Researcher: The target is a DUF6626 family protein from Pseudomonadota: MNNQTALNEIYNTLSNIGVVDTKREFYIDWLNRSEGYVRYLKHNNKQPSTDALAICSSKLKHYSKLLQQKKTTKMIELASVFTTYSTKLDLMICDNSTSKWMKQMNERTERTERIERIERIERTVH

The starting nanobody is: EVQLQASGGGLVQAGGSLRLSCAASRSIGWSYETGWYRQAPGKQRELVASIDSDGDTNYPDSVKGRFAISRDNAENTVYLQMNSLKPEDTAVYYCNTINPFGDEFWGQGTQVTVSS

Modelled complex:
Amino acid sequence: MNNQTALNEIYNTLSNIGVVDTKREFYIDWLNRSEGYVRYLKHNNKQPSTDALAICSSKLKHYSKLLQQKKTTKMIELASVFTTYSTKLDLMICDNSTSKWMKQMNERTERTERIERIERIERTVH
Amino acid sequence: EVQLQASGGGLVQAGGSLRLSCAASRSIGWSYETGWYRQAPGKQRELVASIDSDGDTNYPDSVKGRFAISRDNAENTVYLQMNSLKPEDTAVYYCNTINPFGDEFWGQGTQVTVSS
Repeated sequence: MNNQTALNEIYNTLSNIGVVDTKREFYIDWLNRSEGYVRYLKHNNKQPSTDALAICSSKLKHYSKLLQQKKTTKMIELASVFTTYSTKLDLMICDNSTSKWMKQMNERTERTERIERIERIERTVH
Repeated sequence: EVQLQASGGGLVQAGGSLRLSCAASRSIGWSYETGWYRQAPGKQRELVASIDSDGDTNYPDSVKGRFAISRDNAENTVYLQMNSLKPEDTAVYYCNTINPFGDEFWGQGTQVTVSS
């Protein structure tokens, strides 16, 4: 599940329970981002940042604890939903972070190999 | 954030009925808890009806069997049906609602006057 799909599902849940009205409100209040950030992501075909996912995950954990204290069946079930989404976001953050440093390692290796190839060529030319 | 508008009050004879409405400025569906309160001059505000997220209702003995709270999620409105009204039900009636996170919102009151 990519970052936008997960955040859309969370937005739909929050909207259904009446704690956000619009995606703009969701991005501001739950991702700590401006509405300009939403337009930026759309125009550049980019996913929300890992920081935005972490903020959303932290808020879901916080409110899951509050929901559990209400003691109605539906609020306890909603708390479980919040915890499930927080866990999914945490796993996505870990996966994205692993992919990023593995890519950096590969790029470093490729750069080293390219430099060695160039140096070998330069020695043969004089 | 959530604005509530209570309406439906007025003057009614003892034994009569009134239906109060509490309209919300945004969706307050199943997840909000809503209550009706009343305050007579010189008295403390008291709960007269509540409905929680499971749909369970609660009433004090003074109104039990005479008052009924209900909600219409499609209209973002909660109702209080008041039957068999007595002069002691005369008060300003207020609605409030509490979102899933504990934030509380109050409406302005509507006057109910029950004449003997």

Modeller: Every structure here, and every verdict on whether binding rises, falls or holds, is computed rather than measured.

Researcher: Numbering straight along each chain, the first mutant has Y to I at position 32 in CDR1 and F to V at position 101 in CDR3. Better, worse or a tie?

Modeller: Better, by prediction, so it becomes the current lead. Y32 lay against target G18 and hydrogen-bonded to its backbone; in a shifted pose, I32 rests on target K70 and M75. V101 keeps the phenylalanine's contacts with target V19, W30 and Y63, but not F82. Binder S31 lets go of target I17, while binder G29 gains a backbone hydrogen bond to target K74. The smaller hydrophobic side chains may let the loops settle more snugly, though neither edit can be credited alone.

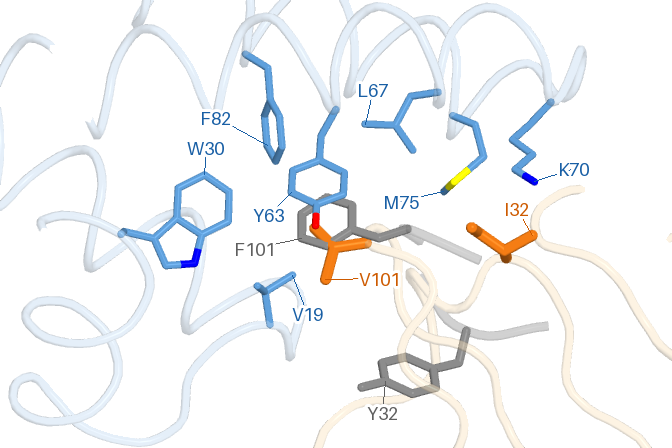
F to V at 101 and Y to I at 32 near target V19, W30, Y63, K70 and M75, with old side chains gray, new ones orange and target residues blue. The close-ups each come from a single predicted structure, whose polar contacts are dashed; only those that persist from model to model count as bonds in the text.

Researcher: Do T to L at position 34 and V to L at position 101 weaken binding?

Modeller: No, predicted binding looks about the same, and the current lead stays. Position 34, in CDR1, has no lasting target contact either way. L101 meets the same target V19, W30 and Y63 as valine, suggesting that this hydrophobic patch accepts a slightly longer aliphatic side chain.

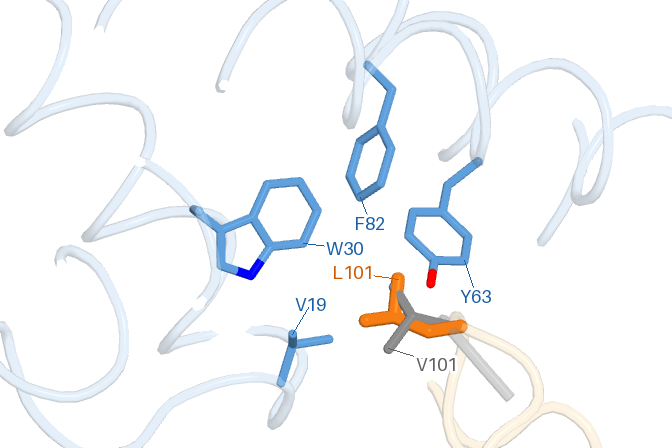
V to L at 101, with target V19, W30, Y63 and F82.

Researcher: With P to V at position 100 in CDR3, is the mutant a tighter or looser binder than the current lead?

Modeller: Looser, in the prediction. P100 sits against target I17, V19 and L78. Valine keeps L78 and picks up M75, but loses I17 and V19. Proline's ring probably both fits this nonpolar surface and holds the loop in shape.

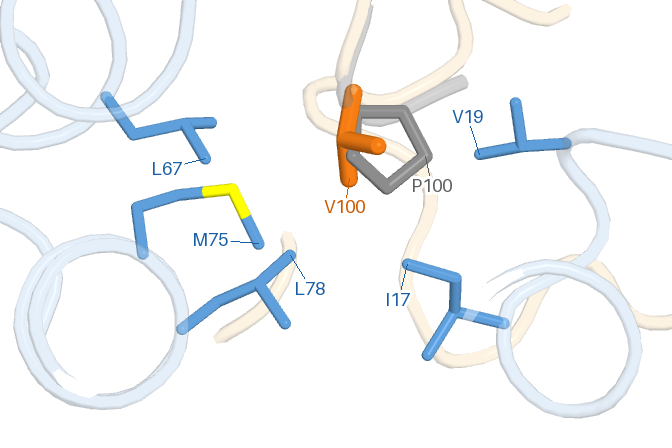
P to V at 100, with target I17, V19, M75 and L78.

Researcher: If R to D at position 26 and I to W at position 32 were made in CDR1, would binding suffer?

Modeller: Yes, predicted binding suffers badly, and no reliable bound arrangement emerges. R26 formed a salt bridge with target D21, where aspartate would face a like charge. Tryptophan may also be too bulky for the place I32 occupies against target K70 and M75. Either could be responsible.

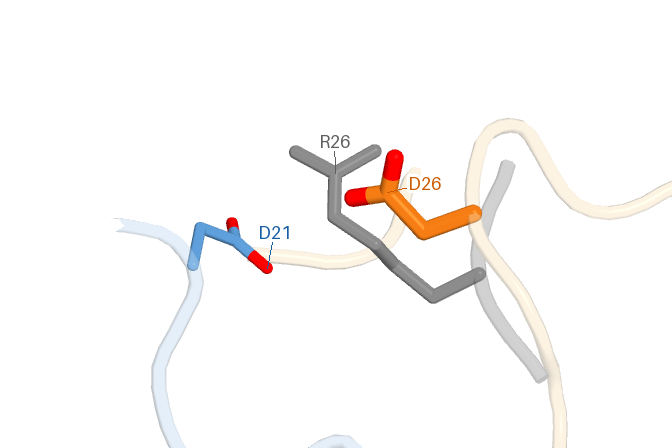
R to D at 26, laid onto the earlier design's pose beside target D21.

Researcher: Does the mutant with V to Y at position 101 outperform the current lead?

Modeller: No, it is predicted to underperform by a wide margin, with no trustworthy pose. Valine nestled against target V19, W30 and Y63. The starting phenylalanine could sit there, so a ring is not excluded outright, but tyrosine's bulk plus its hydroxyl seems a poor match for this patch.

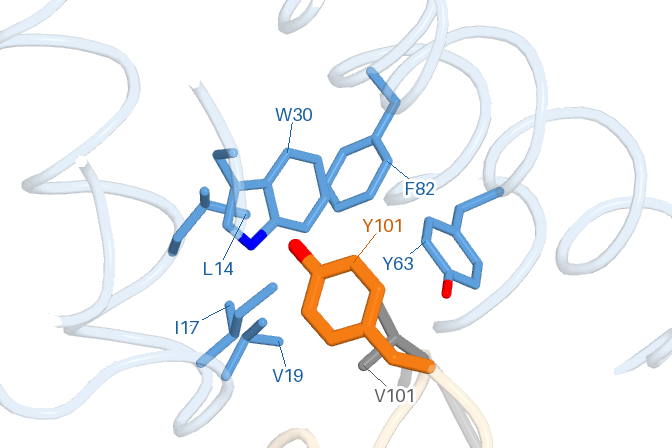
V to Y at 101, laid onto the earlier design's pose among target V19, W30, Y63 and F82.

Researcher: Would you expect I to V at position 32, with S to D at position 53 in CDR2, to help the binder engage?

Modeller: No, they should hinder it greatly, the model says. The shorter V32 keeps target M75 but no longer reaches K70. D53 retains serine's hydrogen bond to target T72 and its contact with M75, but loses K74. Nearby, binder D52 comes off target T72 and binder D54 off T73, so CDR2 may be seated less well.

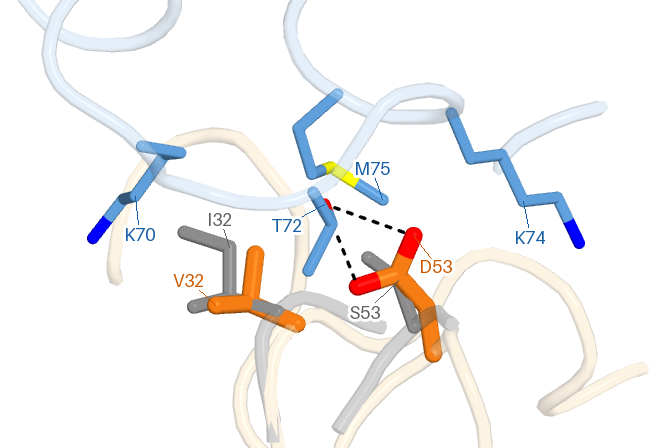
S to D at 53 and I to V at 32, with target K70, T72, K74 and M75.

Researcher: How would you tag D to L at position 52, S to E at position 53 and V to R at position 101: better, worse or tie?

Modeller: Far worse, as computed, and the binder cannot be placed with confidence. D52 touched target T72, and S53 fitted against T72, K74 and M75. Glutamate may be too long there, and arginine would bring a charge into valine's hydrophobic patch. The edits' effects cannot be separated.

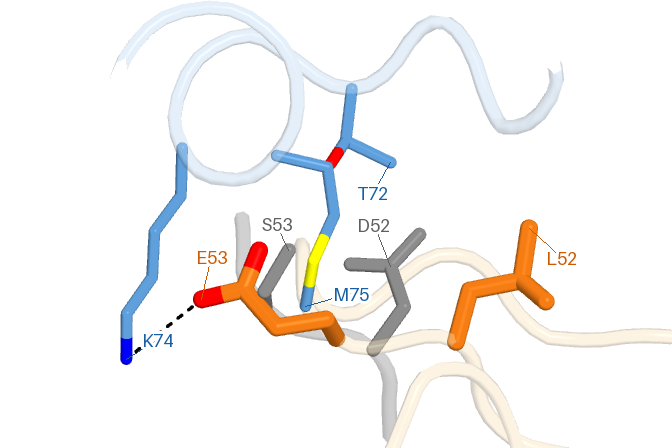
S to E at 53 and D to L at 52, with target T72, K74 and M75.

Researcher: Do D to Y at position 54 and V to N at position 101 weaken binding?

Modeller: Yes, severely in the prediction, leaving no dependable pose. D54, in CDR2, hydrogen-bonded to the target backbone at T73 and K74, which tyrosine is unlikely to reproduce. Asparagine is near valine's size but polar, so it may sit poorly against target V19, W30 and Y63.

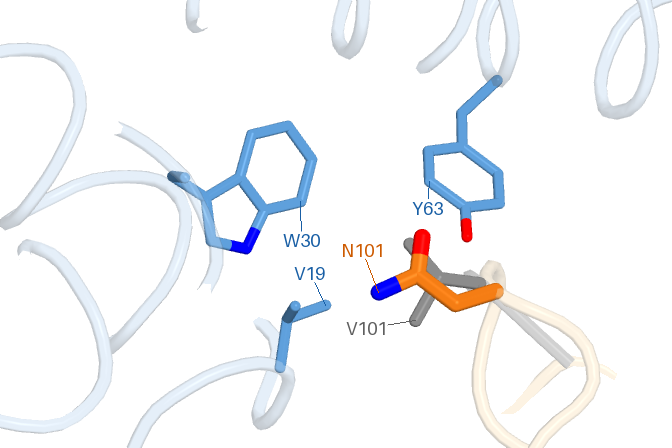
V to N at 101, laid onto the earlier design's pose by target V19, W30 and Y63.

Researcher: Is the mutant with I to S at position 32 and S to Q at position 53 tighter or looser?

Modeller: Much looser, by prediction, and its placement is uncertain. Both I32 and S53 leaned on target M75. Serine at 32 offers little nonpolar surface, while glutamine at 53 may crowd the spot beside target T72 and K74.

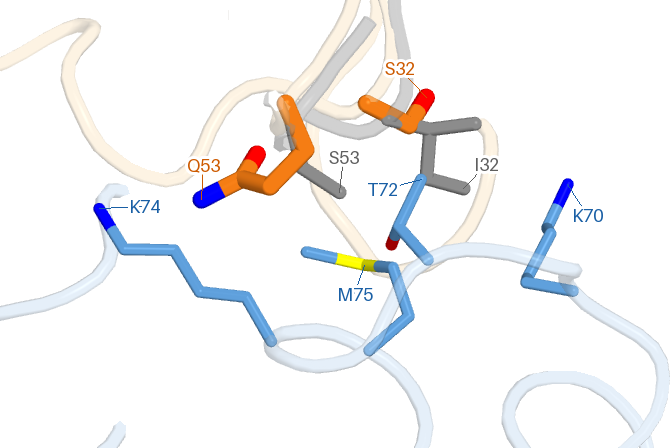
S to Q at 53 and I to S at 32, with target K70, T72, K74 and M75.

Researcher: Would binding suffer with D to Y at position 52, P to V at position 100 and V to W at position 101?

Modeller: Yes, it is expected to suffer heavily, and no convincing complex forms. Valine at 100 was already unfavorable alone. Large rings now also replace D52, next to target T72, and V101, against target V19, W30 and Y63, possibly adding crowding.

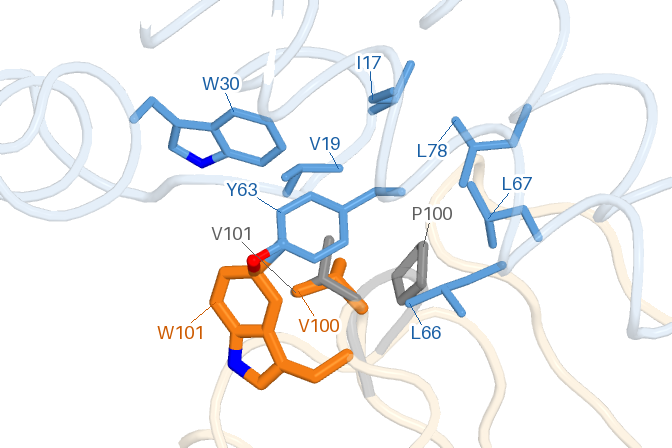
P to V at 100 and V to W at 101, with target I17, V19, W30, Y63 and L78.

Researcher: Do N to H at position 99 and V to F at position 101, both in CDR3, outperform the current lead?

Modeller: No, the mutant falls far short in predicted binding. N99 only grazed target G18 and V19, whereas H99 hydrogen-bonds to the G18 backbone and presses on V19. F101 adds target F82 to valine's contacts. But binder P100, between them, loses target I17, V19 and L78. The larger neighbours seem to lift the proline away, costing more than they add.

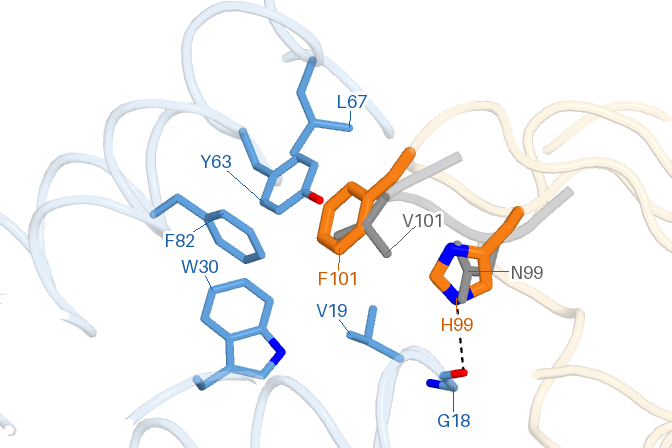
V to F at 101 and N to H at 99, with target G18, V19, W30, Y63 and F82.

Researcher: Would you expect D to N at position 52 to help engagement?

Modeller: Yes, the prediction is that it helps, and this mutant becomes the current lead. Both side chains rest on target T72, so the contacts do not explain the gain. The edit keeps the shape and removes a negative charge close to binder D54, which might suit the loop.

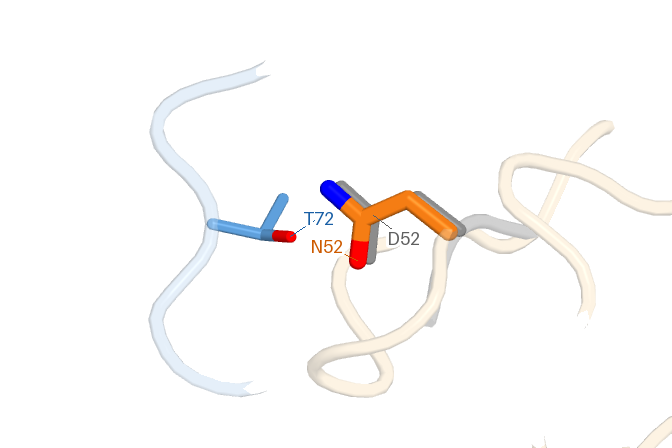
D to N at 52, beside target T72.

Researcher: And D to L at position 54: better, worse or tie?

Modeller: Much worse, as modelled. Leucine still touches target T72 but cannot make aspartate's hydrogen bonds to the backbone of T73 and K74. Binder S53 also loses its bond to target T72 and its contact with M75, though it gains a backbone bond to K74. Aspartate probably anchors CDR2 by capping exposed backbone NH groups where the target helix begins.

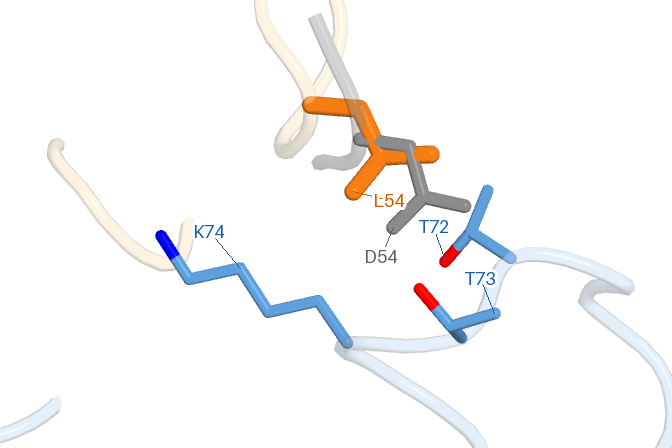
D to L at 54, with target T72, T73 and K74.

Researcher: Do S to H at position 27 in CDR1 and S to G at position 53 weaken binding?

Modeller: Yes, predicted binding drops sharply. Position 27 only skims the target around N16 and I17 with either residue. G53 loses serine's hydrogen bond to target T72 and its packing on M75, and scarcely reaches K74. That looks the likelier cause, although it is not isolated.

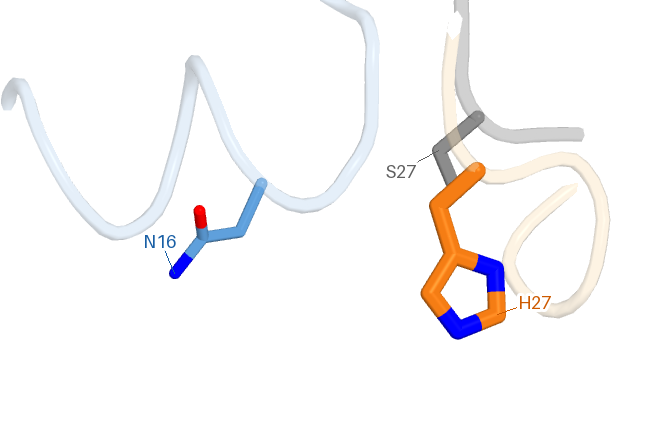
S to H at 27, near target N16.

Researcher: Does R to N at position 26 make a tighter or looser binder?

Modeller: A looser one, computationally. Arginine lay against target D21 and formed a salt bridge with it; asparagine makes only a hydrogen bond. A short neutral amide seems an incomplete substitute for a long, positively charged side chain.

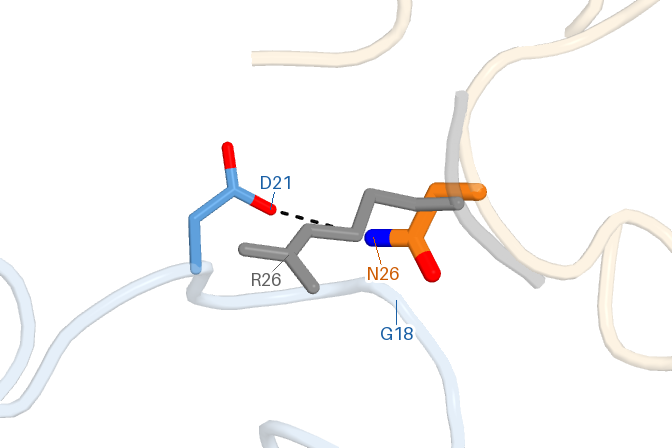
R to N at 26, with target G18 and D21.

Researcher: If S to D at position 53, P to Y at position 100 and V to F at position 101 were made, would binding suffer?

Modeller: Yes, greatly, according to the prediction, which settles on no clear pose. Adjacent aromatic rings may overfill the surface from target I17 and V19 to Y63 and L78, which proline and valine covered. Aspartate also replaces the small serine by target T72, so the blame cannot be assigned.

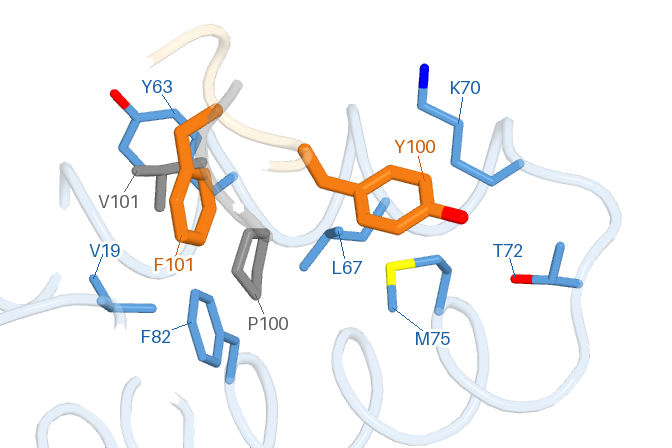
P to Y at 100 and V to F at 101, with target V19, Y63, L67, M75 and F82.

Researcher: Does the mutant with S to I at position 27, N to V at position 52 and P to Y at position 100 outperform the current lead?

Modeller: No, it is predicted to do far worse, without a credible docked structure. S27 was marginal to the interface, and N52 touched target T72. Losing P100 from target I17, V19 and L78 is a plausible cause, given valine's result there, but the other edits may contribute.

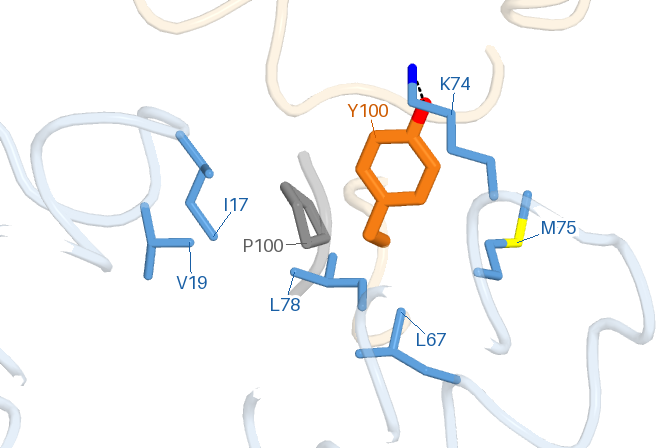
P to Y at 100, with target I17, V19, M75 and L78.

Researcher: Would you expect G to Y at position 29, G to D at position 55 and N to K at position 58 to help?

Modeller: Yes, they should help, by prediction, and all are carried forward. Y29, in CDR1, keeps glycine's backbone hydrogen bond to target K74 and adds packing against that lysine. Positions 55 and 58, in CDR2, make no persistent target contact before or after. Binder framework R71 comes near target K74, a like charge. The tyrosine's packing is the visible gain, but it cannot take sole credit.

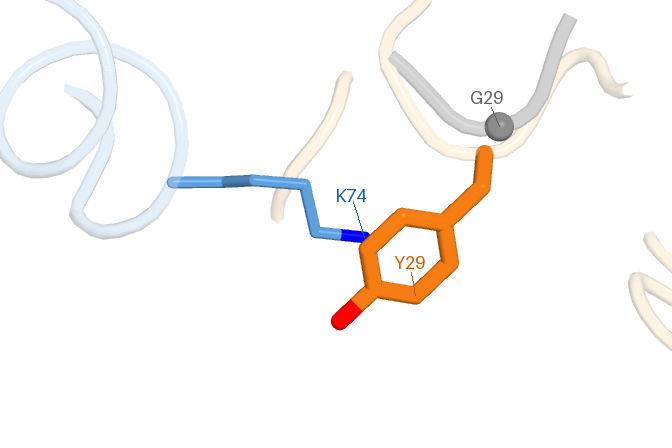
G to Y at 29, beside target K74.

Researcher: Which design is best overall?

Modeller: That last mutant, with Y29, I32, N52, D55, K58 and V101. Its modelled interface is confident, and its predicted binding is far better than the start's. Its sequence is: EVQLQASGGGLVQAGGSLRLSCAASRSIYWSIETGWYRQAPGKQRELVASINSDDDTKYPDSVKGRFAISRDNAENTVYLQMNSLKPEDTAVYYCNTINPVGDEFWGQGTQVTVSS

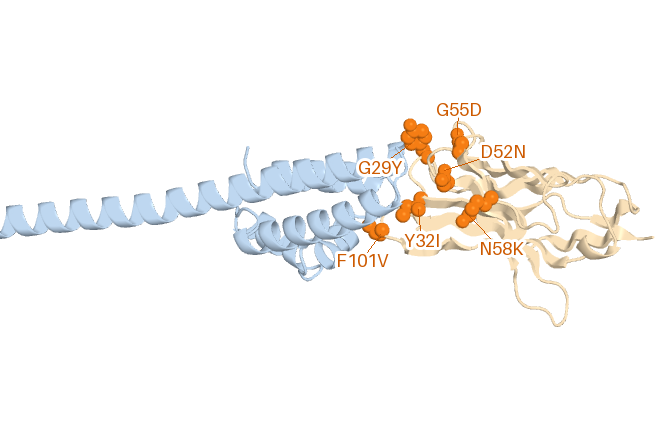
The whole final complex, target pale blue and binder pale orange, with side chains that differ from the start as orange spheres.

Researcher: What does this target want from a binder?

Modeller: The predictions favor compact hydrophobic side chains in CDR3: proline at 100 against target I17, V19 and L78, and valine, or perhaps leucine, at 101 against target V19, W30 and Y63. In CDR1 they favor arginine at 26 for target D21, isoleucine at 32 for target K70 and M75, and possibly tyrosine at 29 along target K74. The binder's own W30, never edited, covers target I17, K74 and L78. In CDR2 they favor asparagine at 52, a small serine at 53 bonding to target T72, and aspartate at 54 for the target backbone at T73 and K74.

They disfavor replacing P100 or D54, removing the positive charge at 26, and tyrosine at 101. Other aromatic or polar residues at 101, and replacements for I32 or S53, also fare poorly, though only ever alongside other edits.